# A minibinder against ribosomal RNA small subunit methyltransferase E

The surface that this binder covered on ribosomal RNA small subunit methyltransferase E, from Campylobacterota, was largely helical, with loops along one edge. It mixed hydrophobic patches with amide and basic side chains. Every structure and binding outcome described here was predicted by computation, and none was measured.

Target sequence: MQFYYHQKSGSKNLTIDGQTYKHIFKIRRVDKNQKLNFRNLNDNLLYSYQIEDIGKNNATLLLIDTIKTNIKPKPYIHIAWCIIDPKDIYRYIAILNQLSVDKLSFVYCAYSQKNYKIDRDKIEKLLINSCCQCGRIDKMKIEQFDSTRLFLDSYQDSYILNFSSNTILNHKDTIKTILVGCEGGLHKDEINMFKTDKIVGLKNQNILTSQTAVVTVASILSN

Starting binder, 63 residues: GRSFFSDLTKEQLEALLDQVEDALDNIEEQGESNGLSDEDVQFLEDSYEDIYSEIRAVLEANS

Backbone model:
Amino acid sequence: MQFYYHQKSGSKNLTIDGQTYKHIFKIRRVDKNQKLNFRNLNDNLLYSYQIEDIGKNNATLLLIDTIKTNIKPKPYIHIAWCIIDPKDIYRYIAILNQLSVDKLSFVYCAYSQKNYKIDRDKIEKLLINSCCQCGRIDKMKIEQFDSTRLFLDSYQDSYILNFSSNTILNHKDTIKTILVGCEGGLHKDEINMFKTDKIVGLKNQNILTSQTAVVTVASILSN
Amino acid sequence: GRSFFSDLTKEQLEALLDQVEDALDNIEEQGESNGLSDEDVQFLEDSYEDIYSEIRAVLEANS
């Protein structure tokens, strides 16, 4: 079920203003007789609101129903992604959220440029928008690590995507956390941090883009 | 550069394509979502269209 987002969803009285007001009441032109569904994306609750008043620059809503949404059980999916050009990262946030990735960790790996900065506010906005579009209520979590070592200290059971006779398909039911490198993979010193049985590969051994590798891994693990 | 999508089976590619098509349909039907500007909607649509094109290219190459 699709919904609008507001951080204060669940309040008995909700005031809608700014861009949200414009989109609902000026662009979509929702009328006073329509009920509006909202989520805050924090509590798995759908809040149904009746419109009390539509003003010139805001609207006031009254809470009329609260519905608990149950999340279906699924395998846990954590992808760690070596930081590449942020433009390429932002293009793929929504599809990763739609594919039910639970957590995405950005890692400054050996091949990551240190001057790349991830705009966390932009990521948060993309995630909220993706949830509203696809109906996901348990927004993907985001983490960041300053190095591959620090990431591995936190996630000692992590796999890595690299060239290996161990295919990711053969380990799909055991992988909970997997690190994906930049274009060209991971530095040899980084690969050597992982146990040999944690190194998994894809059949394709050609040079490939990092962003499509991440979506490929997410697709395999989510099925 | 070549896409990692070529390592997906036809069935996996078609499932991913269905996810991308559903996203594009939702964006078209609903227009702007809560908290989205016109620029944000266009960015989201362009991102999914790029992914769609890559999946289609792999499916056509494998047919």

The binder's N-terminal loop lay against target residues Leu202, Asn204 and Thr212. Its first helix ran past the target's Leu99, Gln98 and Gln133 toward His23, while its second faced the target's Tyr90 to Ile95. Each design was made from, and compared with, the best sequence so far, called the baseline.

## The second helix

With Leu44Met and Tyr48Ile, predicted binding came out far weaker than for the starting baseline. Binder Leu44 had only grazed the target, but Tyr48 had packed on target Ala94 and Ile95 and hydrogen-bonded to Gln98 and the Ala94 backbone. Isoleucine lacks both the reach and the hydroxyl of tyrosine, which may have mattered. However, the variant had no reliable pose, and the two changes could not be separated.

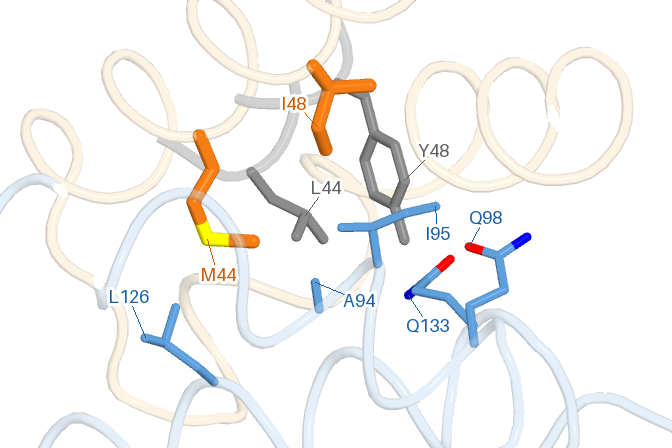
Leu44Met and Tyr48Ile near target Ala94, Ile95, Gln98, Leu126 and Gln133, with old side chains gray, new ones orange and target residues blue. Throughout, dashed lines are the polar contacts of just the one model drawn; the description keeps to bonds found in a majority of the models.

Given Ile51Tyr alone, modelled binding dropped sharply. Binder Ile51 had packed against target Tyr92 and Ile95, and its replacement left no dependable pose. This hydrophobic patch probably suited a compact aliphatic group better than a long ring with a polar tip.

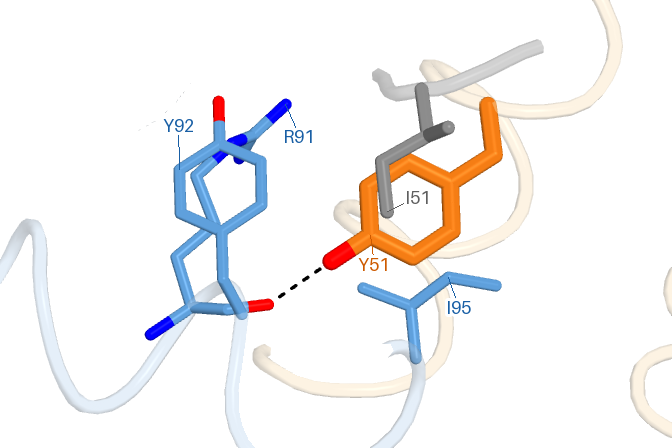
Ile51Tyr beside target Arg91, Tyr92 and Ile95.

## The loops and their surroundings

When Asp7Pro, Gly35Asp and Ser47Thr were made together, predicted binding went far down. Binder Asp7 had packed on target Leu202 and Asn204 and hydrogen-bonded to the latter's backbone, Gly35 had made only glancing contact, and Ser47 had rested on target Arg91. No trustworthy pose emerged to single out a cause. Proline restricts a loop, replacing glycine removes backbone freedom, and threonine adds a branch, so any of them could have contributed.

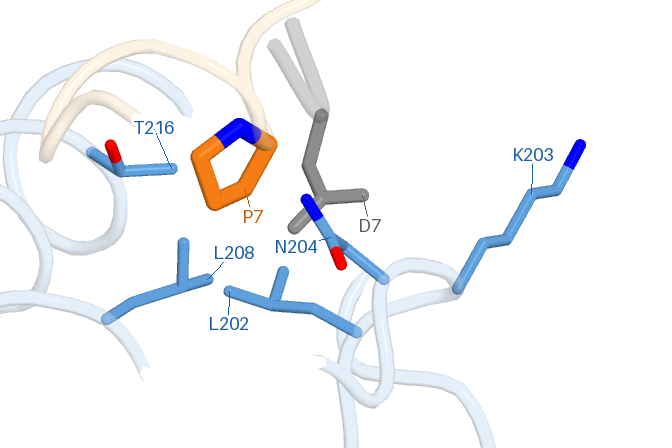
Asp7Pro, with the variant laid onto the earlier pose, near target Leu202, Lys203, Asn204, Leu208 and Thr216.

Computed affinity following Phe4Tyr turned out higher, and this design became the baseline. Like phenylalanine, the tyrosine packed on target Leu202, Leu208, Thr212 and Ala213, and its backbone hydrogen-bonded to Thr212 and Thr216. It traded packing on Thr216 for packing on Thr209. The hydroxyl may have suited this partly polar site, although it showed no hydrogen bond of its own.

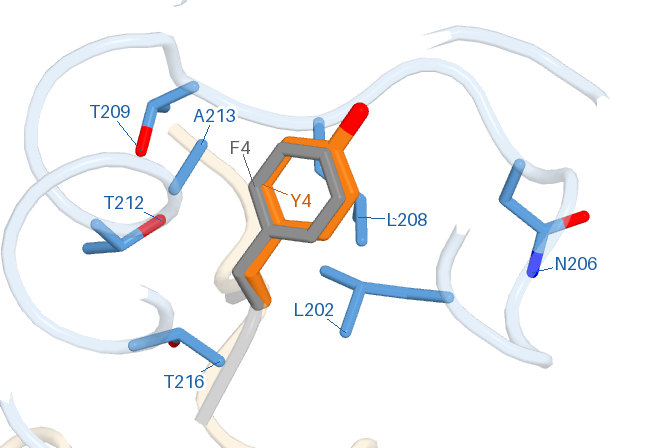
Phe4Tyr among target Leu202, Leu208, Thr209, Thr212, Ala213 and Thr216.

## Across the two helices

With Ile27Thr and Ile51Tyr, binding was predicted to be much weaker than for the baseline. Binder Thr27 hydrogen-bonded to target Gln133, where isoleucine had packed, and Tyr51 still lay on target Tyr92 and Ile95. Farther away, binder Arg2, Tyr4 and Phe5 lost packing contacts, though others appeared along the first helix. Since Ile51Tyr had already been costly alone, it was the likelier cause.

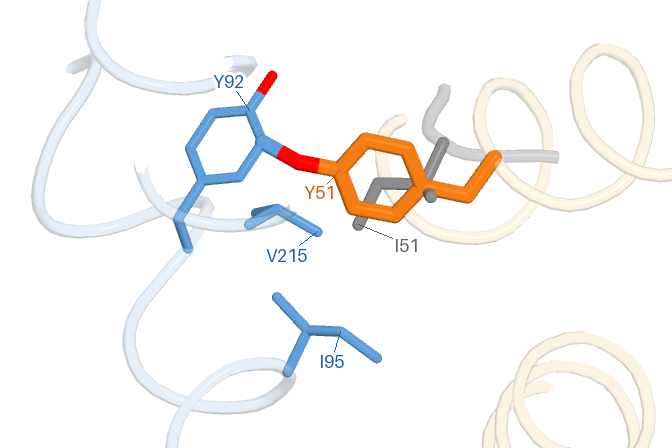
Ile51Tyr near target Tyr92, Ile95 and Val215.

Given Ile27Val, Phe43Met and Ser47Ala, modelled binding rose, and all three were carried into the new baseline. Binder Val27 gave up the contact with target Gln133, while binder Gln30 gained packing there and on Cys132. Met43 kept phenylalanine's target partners, Tyr90, Arg91 and Leu126, and Ala47 still rested on Arg91. Flexible methionine may have fitted more easily, and alanine favors helices more than serine does, but the gain could be assigned only to the set.

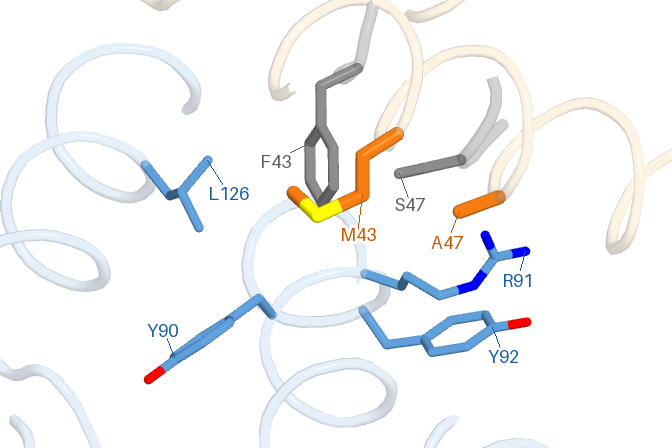
Phe43Met and Ser47Ala against target Tyr90, Arg91, Tyr92 and Leu126.

When Glu32Lys, Leu44Ile and Asp50Glu were introduced, predicted binding went down. Binder Glu32 had packed on the target's Ile27, whereas lysine only brushed the target's Gln19. Ile44 retained the contact with target Leu126, and Glu50 kept the salt bridge to target Arg91 while adding a hydrogen bond to Tyr92. The charge reversal near the target's basic Arg28 was one plausible cause, and the poorer helix propensity of isoleucine another.

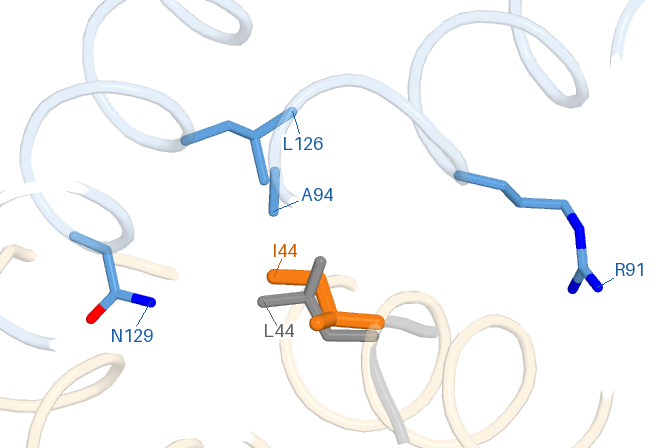
Leu44Ile near target Arg91, Ala94, Leu126 and Asn129.

## The N-terminal loop and the neighboring helices

Computed affinity following Tyr4Ser and Leu16Ala turned out much lower. In this baseline, binder Tyr4 packed only on target Thr212; serine touched Leu208 and Thr216 as well and hydrogen-bonded to the latter. Meanwhile, binder Ala16 lost leucine's packing on target Ile95 and Leu99. Both changes removed nonpolar bulk, for which the new contacts apparently could not compensate.

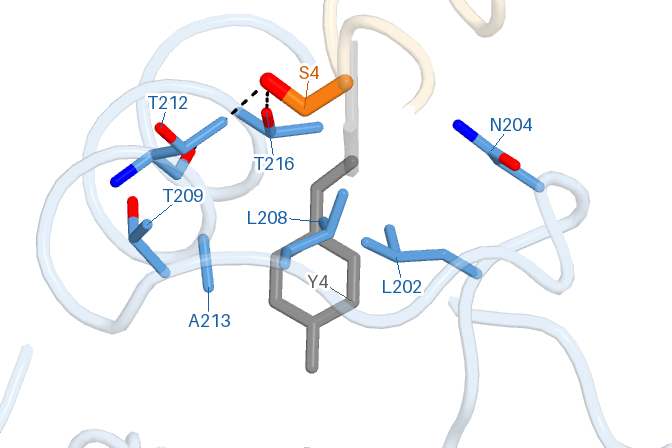
Tyr4Ser among target Leu202, Leu208, Thr212 and Thr216.

With Leu8Pro, Glu29Val and Ala47Ser, predicted binding came out far below that of the baseline. Binder Pro8 touched target Asn223 in place of leucine's partners, Ser219 and Ile220. Val29 packed on target His23 and Ile27 but gave up the salt bridge to Arg28, and Ser47 added a hydrogen bond to the target's Arg91 backbone. The lost leucine packing and charge pair were both reasonable suspects, though neither was tested alone.

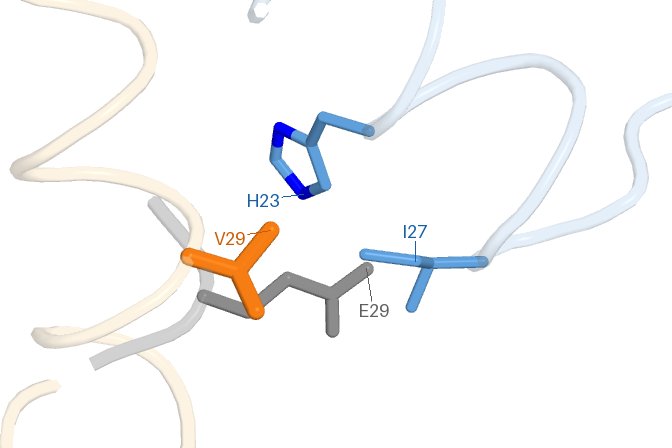
Glu29Val beside target His23 and Ile27, with the old binder laid onto the new pose.

Given Ala23Ser, modelled binding dropped. Binder Ala23 had scarcely met target Gln98 and Gln133, whereas serine hydrogen-bonded to the first through its side chain and the second through its backbone. The contacts therefore did not explain the decline. The cost of taking a hydroxyl out of water, or a less stable helix, may have outweighed the new bonds.

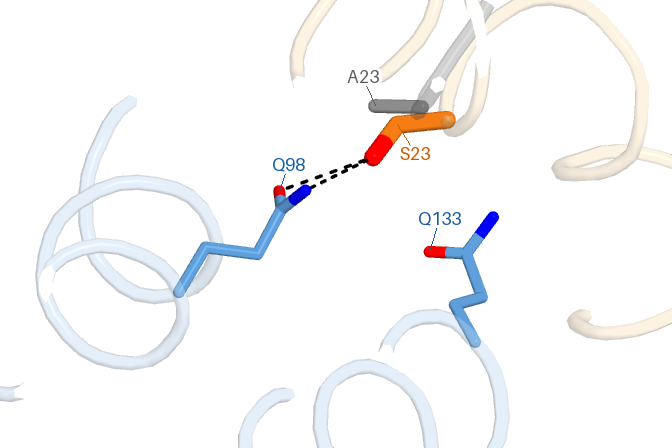
Ala23Ser beside target Gln98 and Gln133.

When Phe5Arg was combined with Glu32Lys, predicted binding went down. Binder Phe5 had packed on target Thr212 and Val215, but arginine made no lasting contact, as might be expected of a charged group at a nonpolar spot. Binder Lys32 again lost the packing on the target's Ile27. It had now appeared in two declines, never by itself.

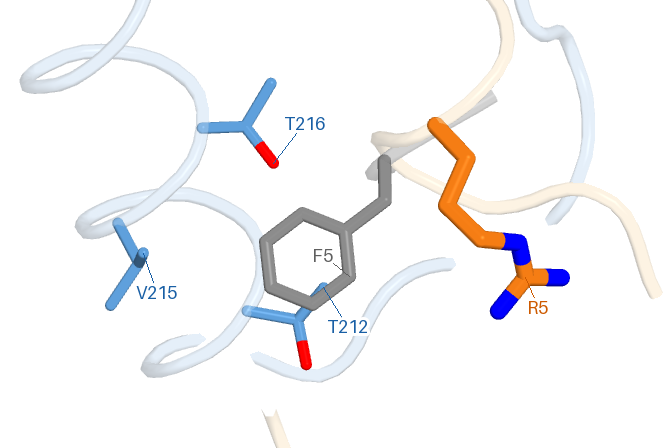
Phe5Arg near target Thr212, Val215 and Thr216.

Computed affinity following Tyr4Val, Asp46Trp and Tyr48Thr turned out far lower. Binder Tyr4 had rested on target Thr212 and Tyr48 on target Ile95, while Asp46 had hardly reached target Arg91. The variant could not be placed with confidence. Swapping both rings for short, branched side chains may have removed too much packing, although the bulky tryptophan could also have interfered.

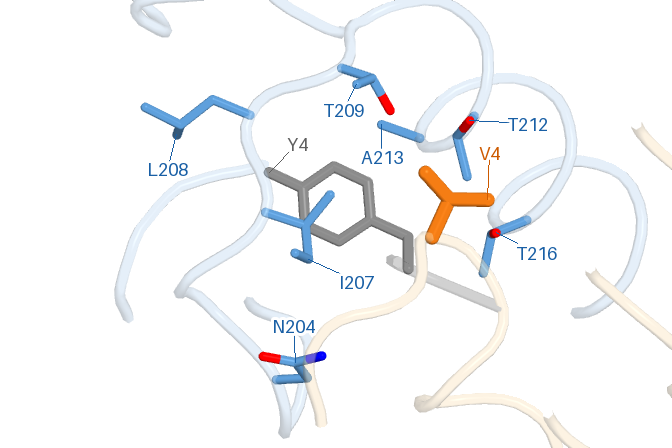
Tyr4Val, with the variant laid onto the earlier pose, near target Leu208, Thr209, Thr212, Ala213 and Thr216.

## The Arg91 patch and the first helix

With Ala47Lys, predicted binding came out much weaker than for the baseline. Binder Ala47 had packed on target Arg91; lysine did so too, and also packed on and hydrogen-bonded to Tyr92. However, the salt bridge between binder Asp50 and Arg91 disappeared. A long, positive side chain may have crowded the arginine and disturbed its pairing.

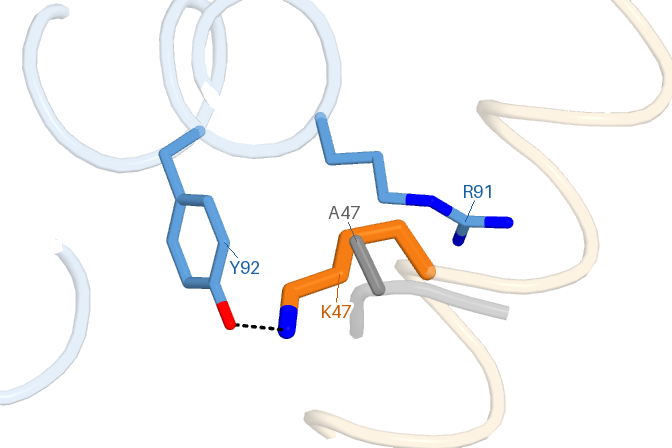
Ala47Lys against target Arg91 and Tyr92.

Given Gln19Ile and Ser33Ala, modelled binding rose, and both entered the baseline. Binder Gln19 had packed on target Gln98 and made a backbone hydrogen bond to it. Isoleucine lost that bond but extended the packing to target Leu99. Binder Ala33 kept serine's contacts with target Thr20 and His23, and binder Ala23, Asn26 and Tyr48 gained hydrogen bonds to target Gln133 or Gln98. Better hydrophobic cover and a steadier helix were both possible explanations, and the changes were not tested separately.

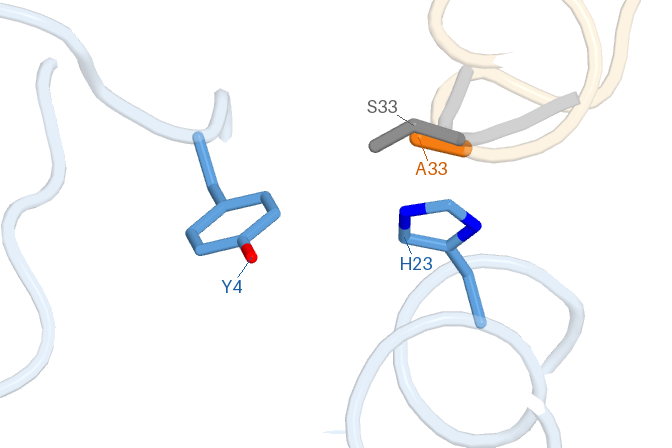
Ser33Ala near target Tyr4 and His23.

When Gln30Asn was made, predicted binding went down. Binder Gln30 had packed on target Cys132 and Gln133. The shorter asparagine instead hydrogen-bonded to target His23 and Arg28, and through its backbone to Asn129. Elsewhere, binder Leu8 and Gln12 lost their packing on target Ile220. Glutamine's extra methylene seemed to support a seating of the helix that the new hydrogen bonds could not match.

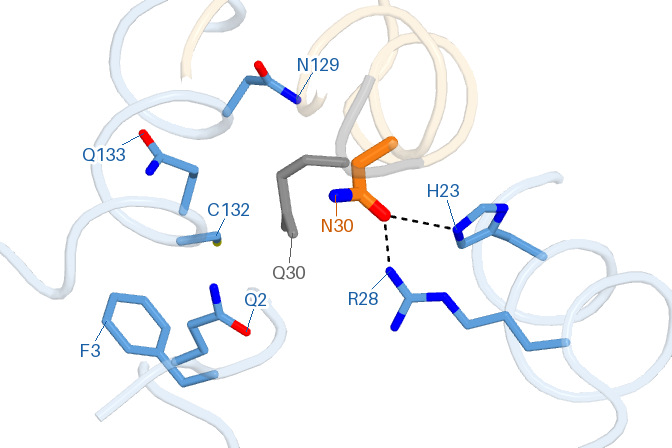
Gln30Asn among target His23, Arg28, Asn129, Cys132 and Gln133.

Computed affinity following Ala47Glu turned out much lower. Where alanine had simply packed on target Arg91, glutamate formed a salt bridge with it and packed on Tyr92. Yet binder Ser6 and Asp7 lost their distant hydrogen bonds to target Asn204, suggesting that the binder had shifted. Because both lysine and glutamate were costly here, size was a likelier explanation than charge.

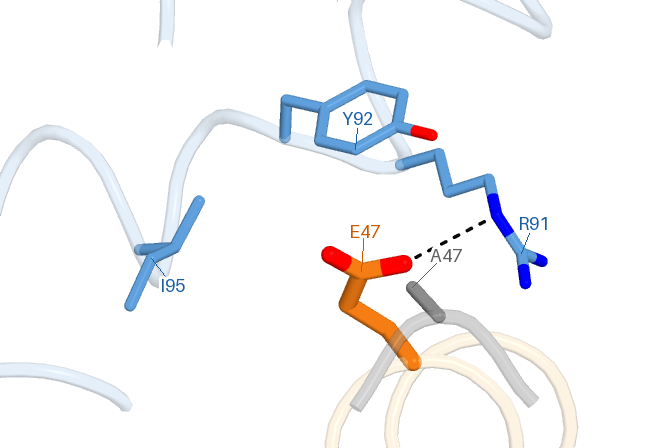
Ala47Glu against target Arg91, Tyr92 and Ile95.

## The interface as a whole

The best design carried Phe4Tyr, Gln19Ile, Ile27Val, Ser33Ala, Phe43Met and Ser47Ala. It was predicted to bind far better than the starting binder, with a confidently modelled interface.

Final binder: GRSYFSDLTKEQLEALLDIVEDALDNVEEQGEANGLSDEDVQMLEDAYEDIYSEIRAVLEANS

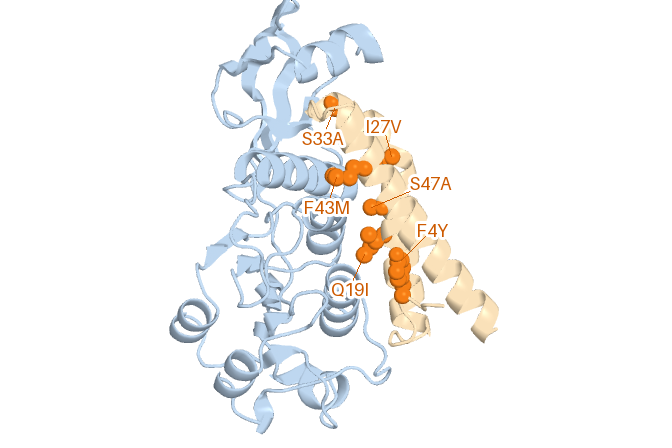
The final complex, with the target pale blue, the binder pale orange and the side chains that differ from the start as orange spheres.

The predictions favored a binder that covered the target's hydrophobic patches with closely fitting side chains. The clearest preferences, from single changes, were tyrosine at binder position 4 by target Thr212, alanine at 23 near Gln133, glutamine at 30 on Cys132 and Gln133, alanine at 47 against Arg91, and isoleucine at 51 on Tyr92 and Ile95.

Combined changes gave less certain support for nonpolar residues at binder positions 5, 8, 16, 19 and 43, facing target Val215, Ile220, Ile95, Leu99 and Leu126, and for Tyr48 near the target's Gln98 and Gln133. Around this packing, the best model held binder Ser6 and Asp7 against target Asn204, and paired binder Glu29, Asp40 and Asp50 with target Arg28, Lys122 and Arg91.

The predictions disfavored long, charged side chains at binder position 47 and tyrosine at 51, and more tentatively proline in the N-terminal loop, lysine at 32 and smaller residues at the hydrophobic anchors. On this surface, an added hydrogen bond or salt bridge was no guarantee of better predicted binding, especially where it came at the expense of existing contacts.